Biochemist: Which surface of the MIP18 family-like domain-containing protein does this nanobody cover? Here are the two sequences.

Target: MFPMPAHKISRSAILAALRDIEDPELGTDIVELGLIYAVGISEDGAVRIEMTTTTRFCPVSAFIAEAVKVRTDAVDGVSATIVEMVYDPAWSPEMMGRLPRE

Starting nanobody: QWQLVESGGGLVQAGGSLRLSCTASGFSISDYIMGWYRQTAGNEREWVAFIGVDGRTSYADSVKGRFTISRDNAKNTVYLQMNSLKPEDTAVYYCATLDEVTLRILSWGQGTPVTVSS

The predicted pose of the binder on its target:
Amino acid sequence: MFPMPAHKISRSAILAALRDIEDPELGTDIVELGLIYAVGISEDGAVRIEMTTTTRFCPVSAFIAEAVKVRTDAVDGVSATIVEMVYDPAWSPEMMGRLPRE
Amino acid sequence: QWQLVESGGGLVQAGGSLRLSCTASGFSISDYIMGWYRQTAGNEREWVAFIGVDGRTSYADSVKGRFTISRDNAKNTVYLQMNSLKPEDTAVYYCATLDEVTLRILSWGQGTPVTVSS
């Protein structure tokens, strides 16, 4: 077993990378929309992202989830990204501007 | 230098069909998500359909089952087959190129008007 390199994964770097992604229906970045509910970073460099869409059955959700995975994988030190779609709580406009939990 | 040119719009009766084409120049569509949007008077452009680099498609609920997006990378062209047209499908239809990684729109076509009469 071989430990990961000494680089620390920055939670703020992950959020900055995710701000480059726009919801293609709304044209607003997905962090500002409050679509990212949680960002968890493991000691082994795995990142878990809980995210939602503005509606339960958003037809573009697969495109957004893939973009989130690709952008997060590109952050220095990330070894793997798991993106989980969550719908509890259901998204509402009041979530705009909220930062994700750990 | 990047250009998208739509064609195939026009006037059609409700229940009819149209096929829109969007031909790209200055870049290869094979590297990008391609999409169709539409805009009615006084409203923002609304997403209609995407087709990914891998051919995965997605559709707005209002058109699902009636519209089909497809791509022909050899002709550098994307299509929108529109069946069972309704008056509420009346709009100017725009082709768009999207970055696969950020989902940002990199280019728009000029638009092709579609009118569906009752």

Structural biologist: It covers two stretches of the target, R19 to E25 and P59 to R71, each part loop and part helix. Numbering is sequential along each chain, with no antibody scheme. The structures and binding effects are all computed estimates, which only experiments could confirm.

Biochemist: Each variant is compared with the parent sequence, the best design so far. What does R104D do in CDR3?

Structural biologist: R104 forms a salt bridge with target E22 and a hydrogen bond to the backbone of target D20. The variant ranks far worse. No reliable pose emerges, probably because aspartate brings a negative charge to an acidic patch.

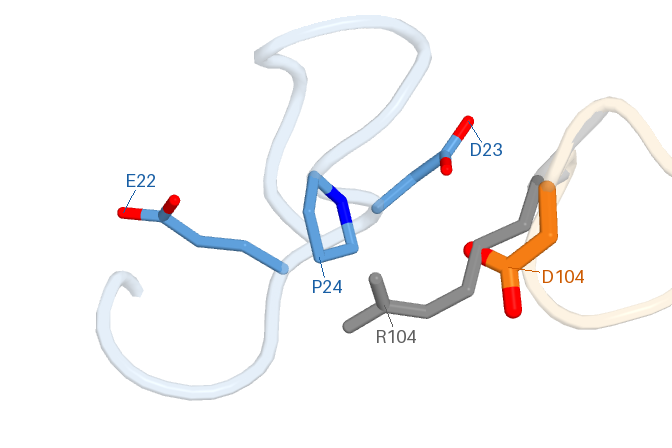
R104D with target E22, D23 and P24; the old side chain is gray, the new one orange and target residues blue. Only one of the repeated predictions is pictured each time, with dashes for its possible hydrogen bonds; the text goes by what most predictions agree on, which may be fewer bonds.

Biochemist: And S58W, in CDR2?

Structural biologist: S58 hydrogen-bonds to the backbone of target P59 and rests against target F63. The predicted effect is strongly negative, and the binder cannot be placed with confidence. The indole ring likely needs more room than this site offers.

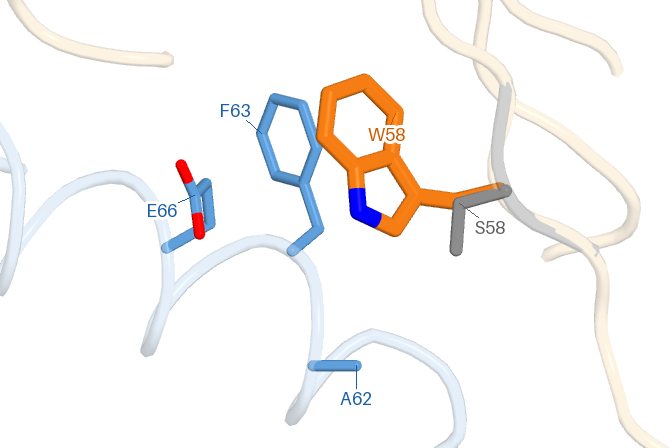
S58W with target A62, F63 and E66.

Biochemist: What about V101S in CDR3?

Structural biologist: V101 lies against V70 and R71 on the target helix. This variant ranks far better and becomes the parent sequence. Serine only grazes target I21, A67, V70 and R71, and binder Y37 loses its hydrogen bond to the backbone of target P24. Those contacts don't explain the gain, though a smaller residue may let the loop settle more easily.

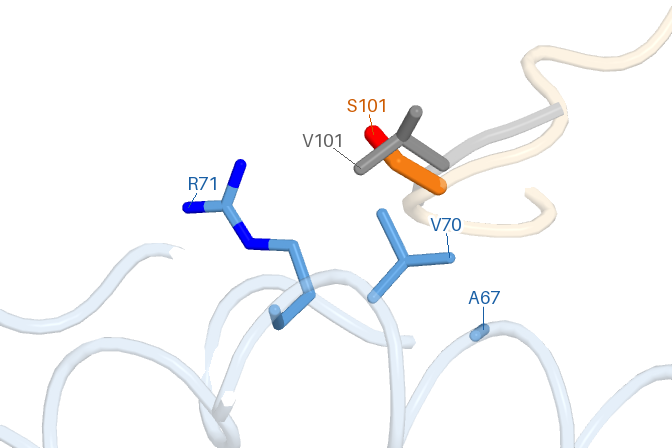
V101S beside target A67, V70 and R71.

Biochemist: Next door, how does E100I fare?

Structural biologist: E100 sits near a like charge, target E66. The mutation is predicted to improve binding and is carried forward. Isoleucine hardly reaches target A67, while binder S101 now rests on target V70. Relief of charge repulsion seems the likeliest benefit.

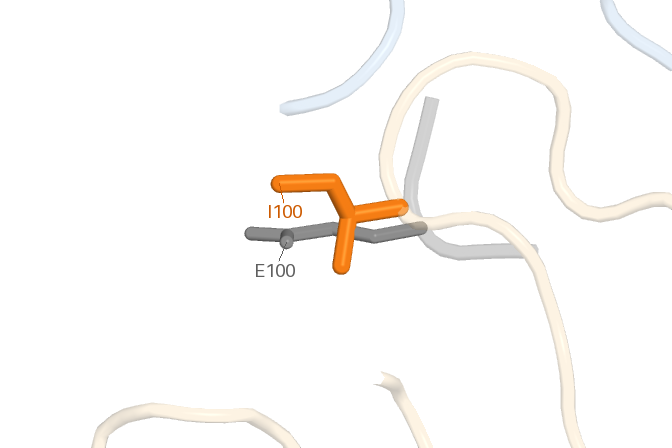
E100I in the binder's CDR3.

Biochemist: What happens with S58A?

Structural biologist: The serine still has its hydrogen bond to target P59 and its contact with target F63. The modelled interface improves, so A58 joins S101 and I100 in the parent sequence. Alanine gives up the hydrogen bond but stays against the ring, suggesting that a small nonpolar group suits this spot.

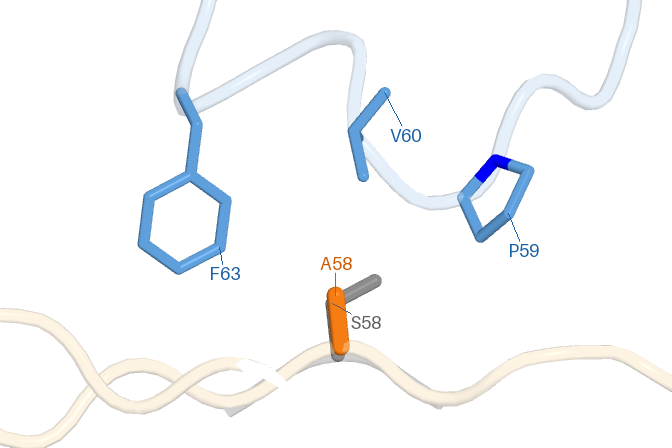
S58A with target P59, V60 and F63.

Biochemist: And L103G, in CDR3?

Structural biologist: L103 nestles among target I21, P24, F63, I64 and A67. The variant is a far poorer predicted binder, with no dependable pose. Glycine presumably leaves that hydrophobic pocket empty and may also loosen the loop.

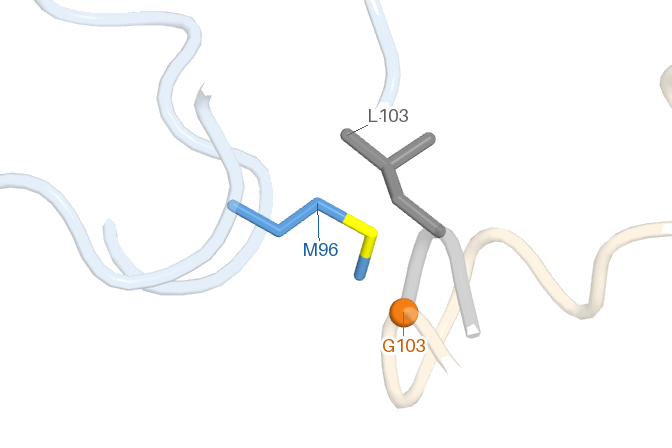
L103G shown with target M96.

Biochemist: What does R56S do in CDR2?

Structural biologist: R56 leans on target A62 and F63. The ranking is essentially unchanged, and the parent sequence stays. Serine only brushes F63, so the arginine's packing appears to contribute little.

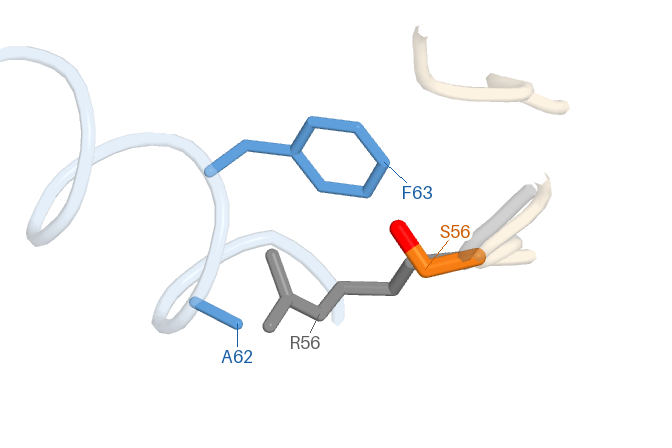
R56S beside target A62 and F63.

Biochemist: And R56N, replacing the same contacts?

Structural biologist: The predicted effect is about neutral, and R56 remains. Asparagine keeps contact with target F63 but not A62. Neither arginine's length nor its charge seems necessary here.

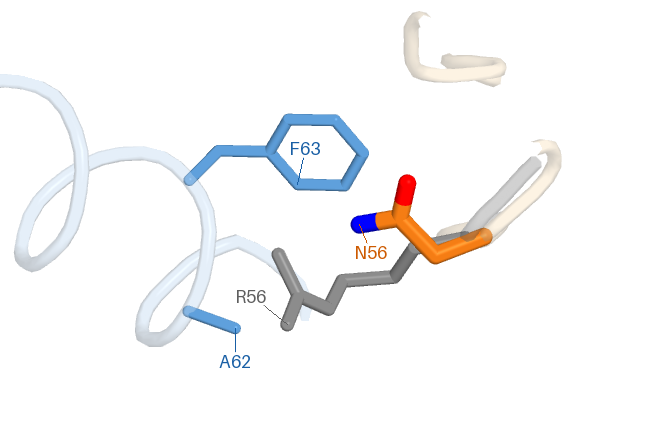
R56N beside target A62 and F63.

Biochemist: What if S101V puts valine back in the current parent sequence?

Structural biologist: S101 now touches target V70 and R71. The reversal ranks worse. Valine keeps only R71, and binder L103 loses target F63, although binder R104 gains a hydrogen bond to the backbone of target R19. The branched side chain may nudge CDR3 out of its best fit.

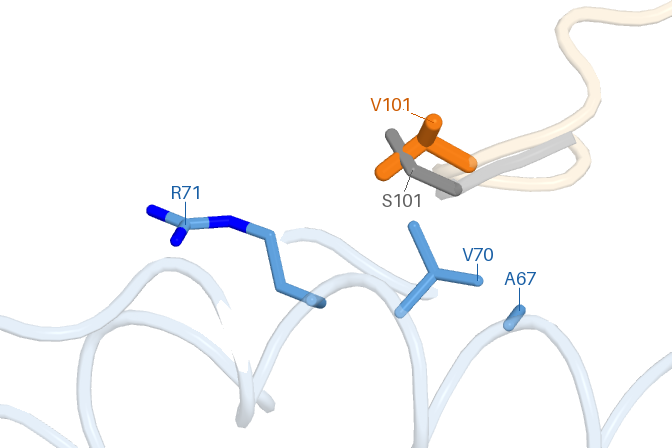
S101V with target A67, V70 and R71.

Biochemist: How about S101G, removing the side chain that meets those helix residues?

Structural biologist: It ranks about level, so serine stays. Glycine makes only glancing contact with target I21, A67, V70 and R71. Taken with valine, this suggests that small size matters more than the hydroxyl.

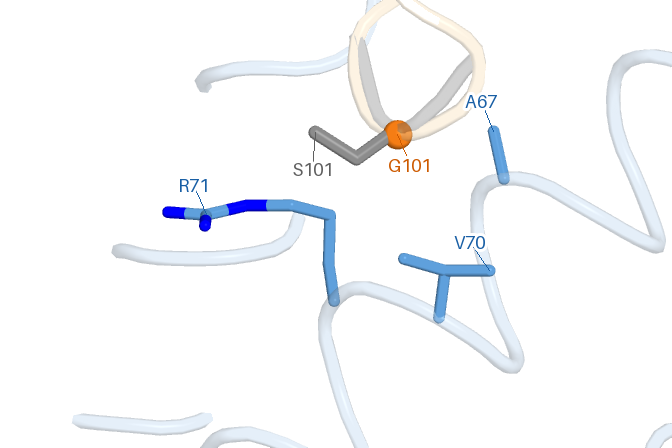
S101G with target A67, V70 and R71.

Biochemist: What does F50M do in CDR2?

Structural biologist: F50 covers target P24, V60 and F63. The modelled interface holds steady, and the mutation isn't kept. Methionine reaches the same residues, and binder R104 picks up a hydrogen bond to the backbone of target R19. A flexible hydrophobic chain can apparently stand in for the ring.

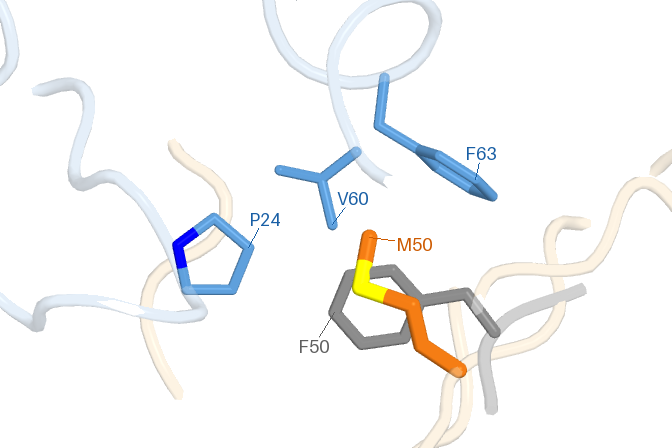
F50M with target P24, V60 and F63.

Biochemist: And T102R in CDR3?

Structural biologist: T102 touches target D20 and shares a backbone-to-backbone hydrogen bond with target E22. The mutation is predicted to impair binding. Arginine keeps both and adds a salt bridge to D20, but it also lies against positively charged target R71, and binder L103 loses target I21. Repulsion and disturbed packing may outweigh the new ion pair.

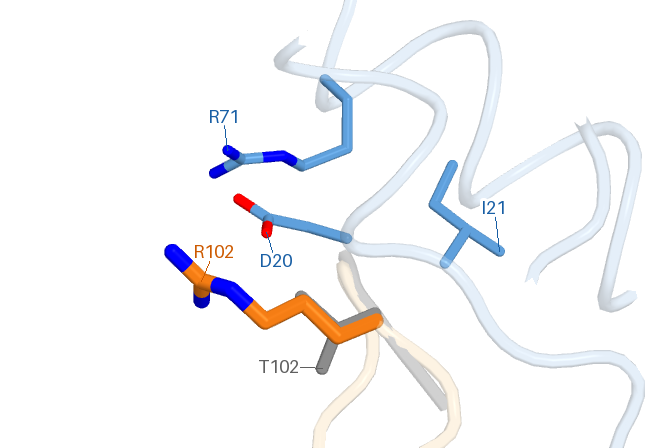
T102R with target D20, I21 and R71.

Biochemist: How does L103D compare?

Structural biologist: The leucine joins both target stretches, from I21 and P24 across to F63, I64 and A67. With aspartate, the variant ranks far worse and has no trustworthy pose. Burying a charge among those nonpolar side chains is probably too costly.

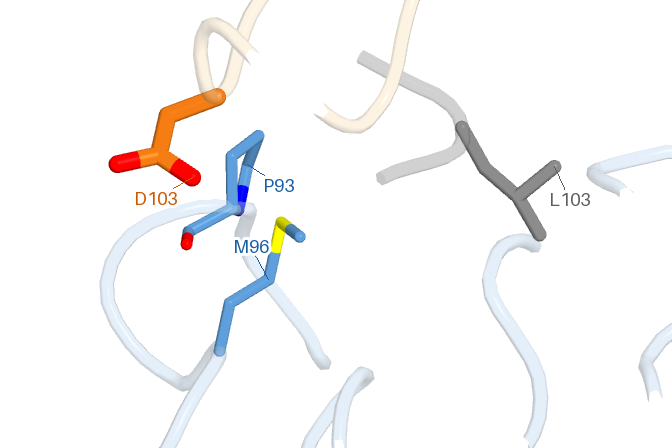
L103D shown with target P93 and M96.

Biochemist: What about Y59L in the binder's CDR2?

Structural biologist: Binder Y59 only skims target P59. Predicted binding is much the same, and tyrosine stays. Leucine touches that proline just as lightly, which fits a position on the fringe of the interface.

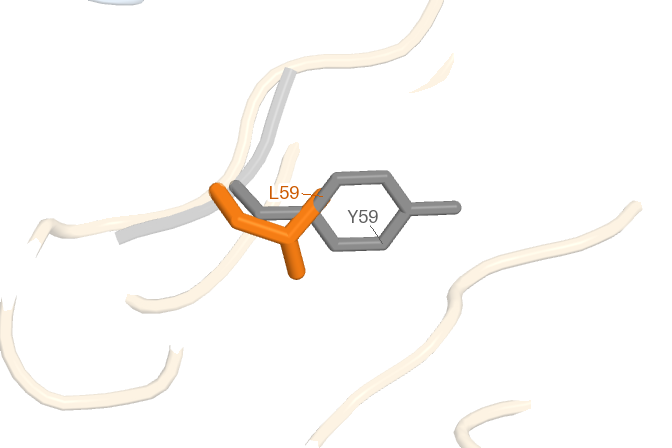
Y59L in the binder's CDR2.

Biochemist: And A58M, beside it?

Structural biologist: A58 rests on target F63. The modelled interface deteriorates sharply. Methionine reaches target V60, A62 and F63, while binder R56 loses A62. Despite touching more of the target, the longer chain probably crowds a close-fitting site.

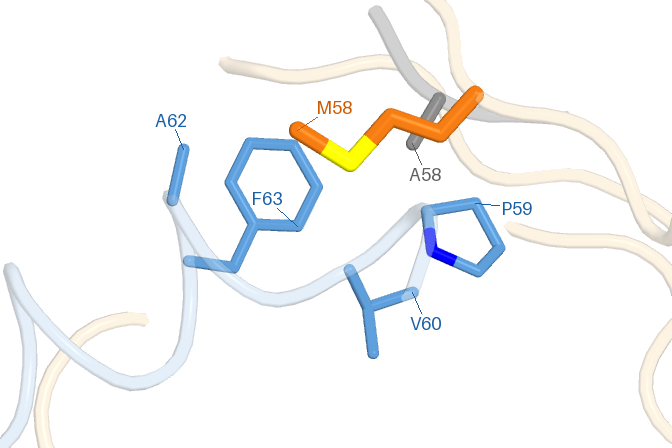
A58M with target P59, V60, A62 and F63.

Biochemist: What does R104N do?

Structural biologist: R104 holds target E22 and the backbone of target D20. The variant is a poorer predicted binder. Asparagine loses the salt bridge and hydrogen bond, and scarcely meets D20. The penalty is milder than aspartate's in the earlier parent sequence, plausibly because a neutral residue removes attraction without adding repulsion.

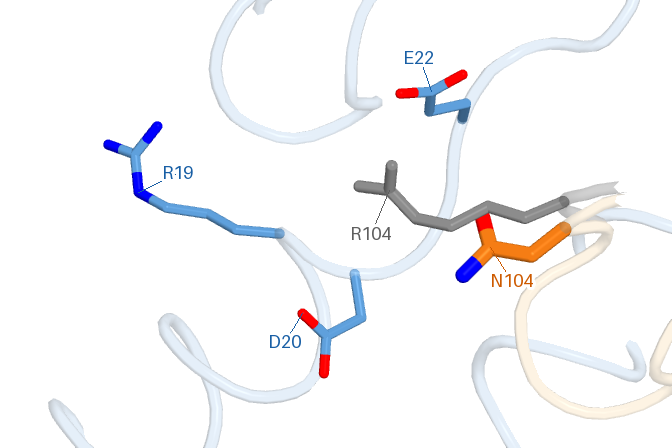
R104N with target R19, D20 and E22.

Biochemist: How about A58L, in place of the methyl against target F63?

Structural biologist: The predicted effect is strongly negative. Leucine contacts target P59, V60 and F63, and binder Y37 regains its hydrogen bond to target P24. However, binder R56 loses target A62, and binder S101 loses target V70 and R71. Bulk here may tilt the whole nanobody.

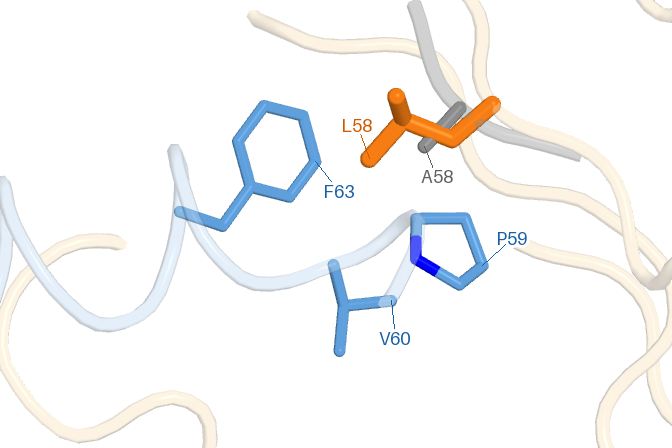
A58L with target P59, V60 and F63.

Biochemist: And F50A?

Structural biologist: The phenylalanine spans target P24, V60 and F63. This variant ranks worse. Alanine retains only F63, and binder R56 loses its own contact with that ring. Since methionine is tolerated, the position seems to need hydrophobic bulk.

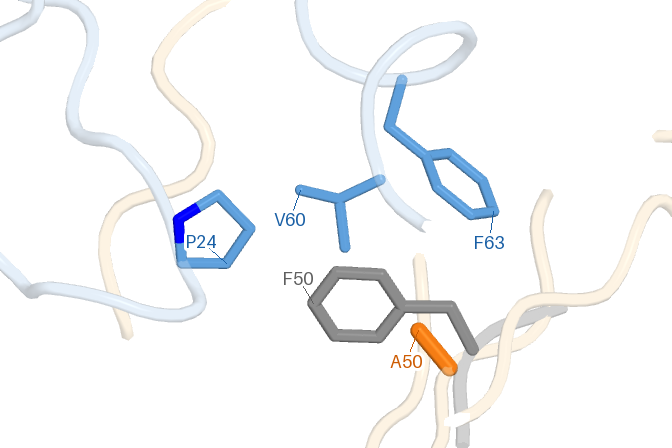
F50A with target P24, V60 and F63.

Biochemist: Which design ranks best overall?

Structural biologist: The one carrying S58A, E100I and V101S. It ranks far better than the start, and its interface is predicted with confidence.

Its sequence: QWQLVESGGGLVQAGGSLRLSCTASGFSISDYIMGWYRQTAGNEREWVAFIGVDGRTAYADSVKGRFTISRDNAKNTVYLQMNSLKPEDTAVYYCATLDISTLRILSWGQGTPVTVSS

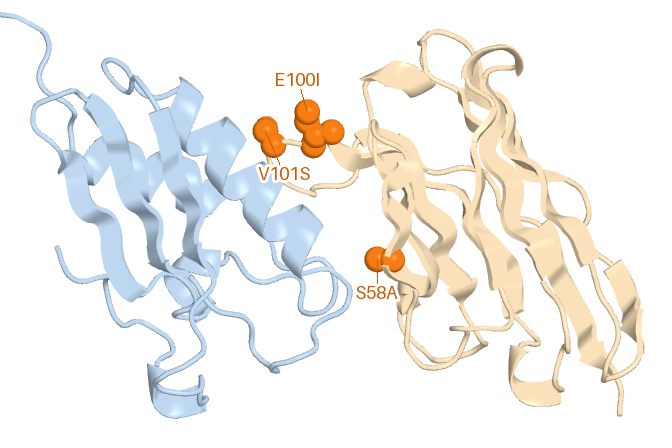
The whole final complex, with the target pale blue, the binder pale orange and side chains that differ from the start as orange spheres.

Biochemist: So what does this target want from a binder?

Structural biologist: The predictions favor hydrophobic cover over target P24, V60 and F63, with leucine at binder position 103 and phenylalanine or methionine at 50. Binder I33 and W47 also touch this surface, though no variant tests them. At the acidic edge, they favor binder R104 pairing with target E22, and threonine over arginine at 102, where the backbone supplies a hydrogen bond.

They also favor small binder residues at the apparent tight spots, alanine at 58 and serine or glycine at 101, and uncharged isoleucine over glutamate at 100. Binder positions 56 and 59 tolerate the substitutions tried. The things to avoid in the binder are bulk at 58, valine at 101, stripping the side chain at 50 or 103, aspartate in the hydrophobic pocket, and like charges facing target E22, E66 or R71.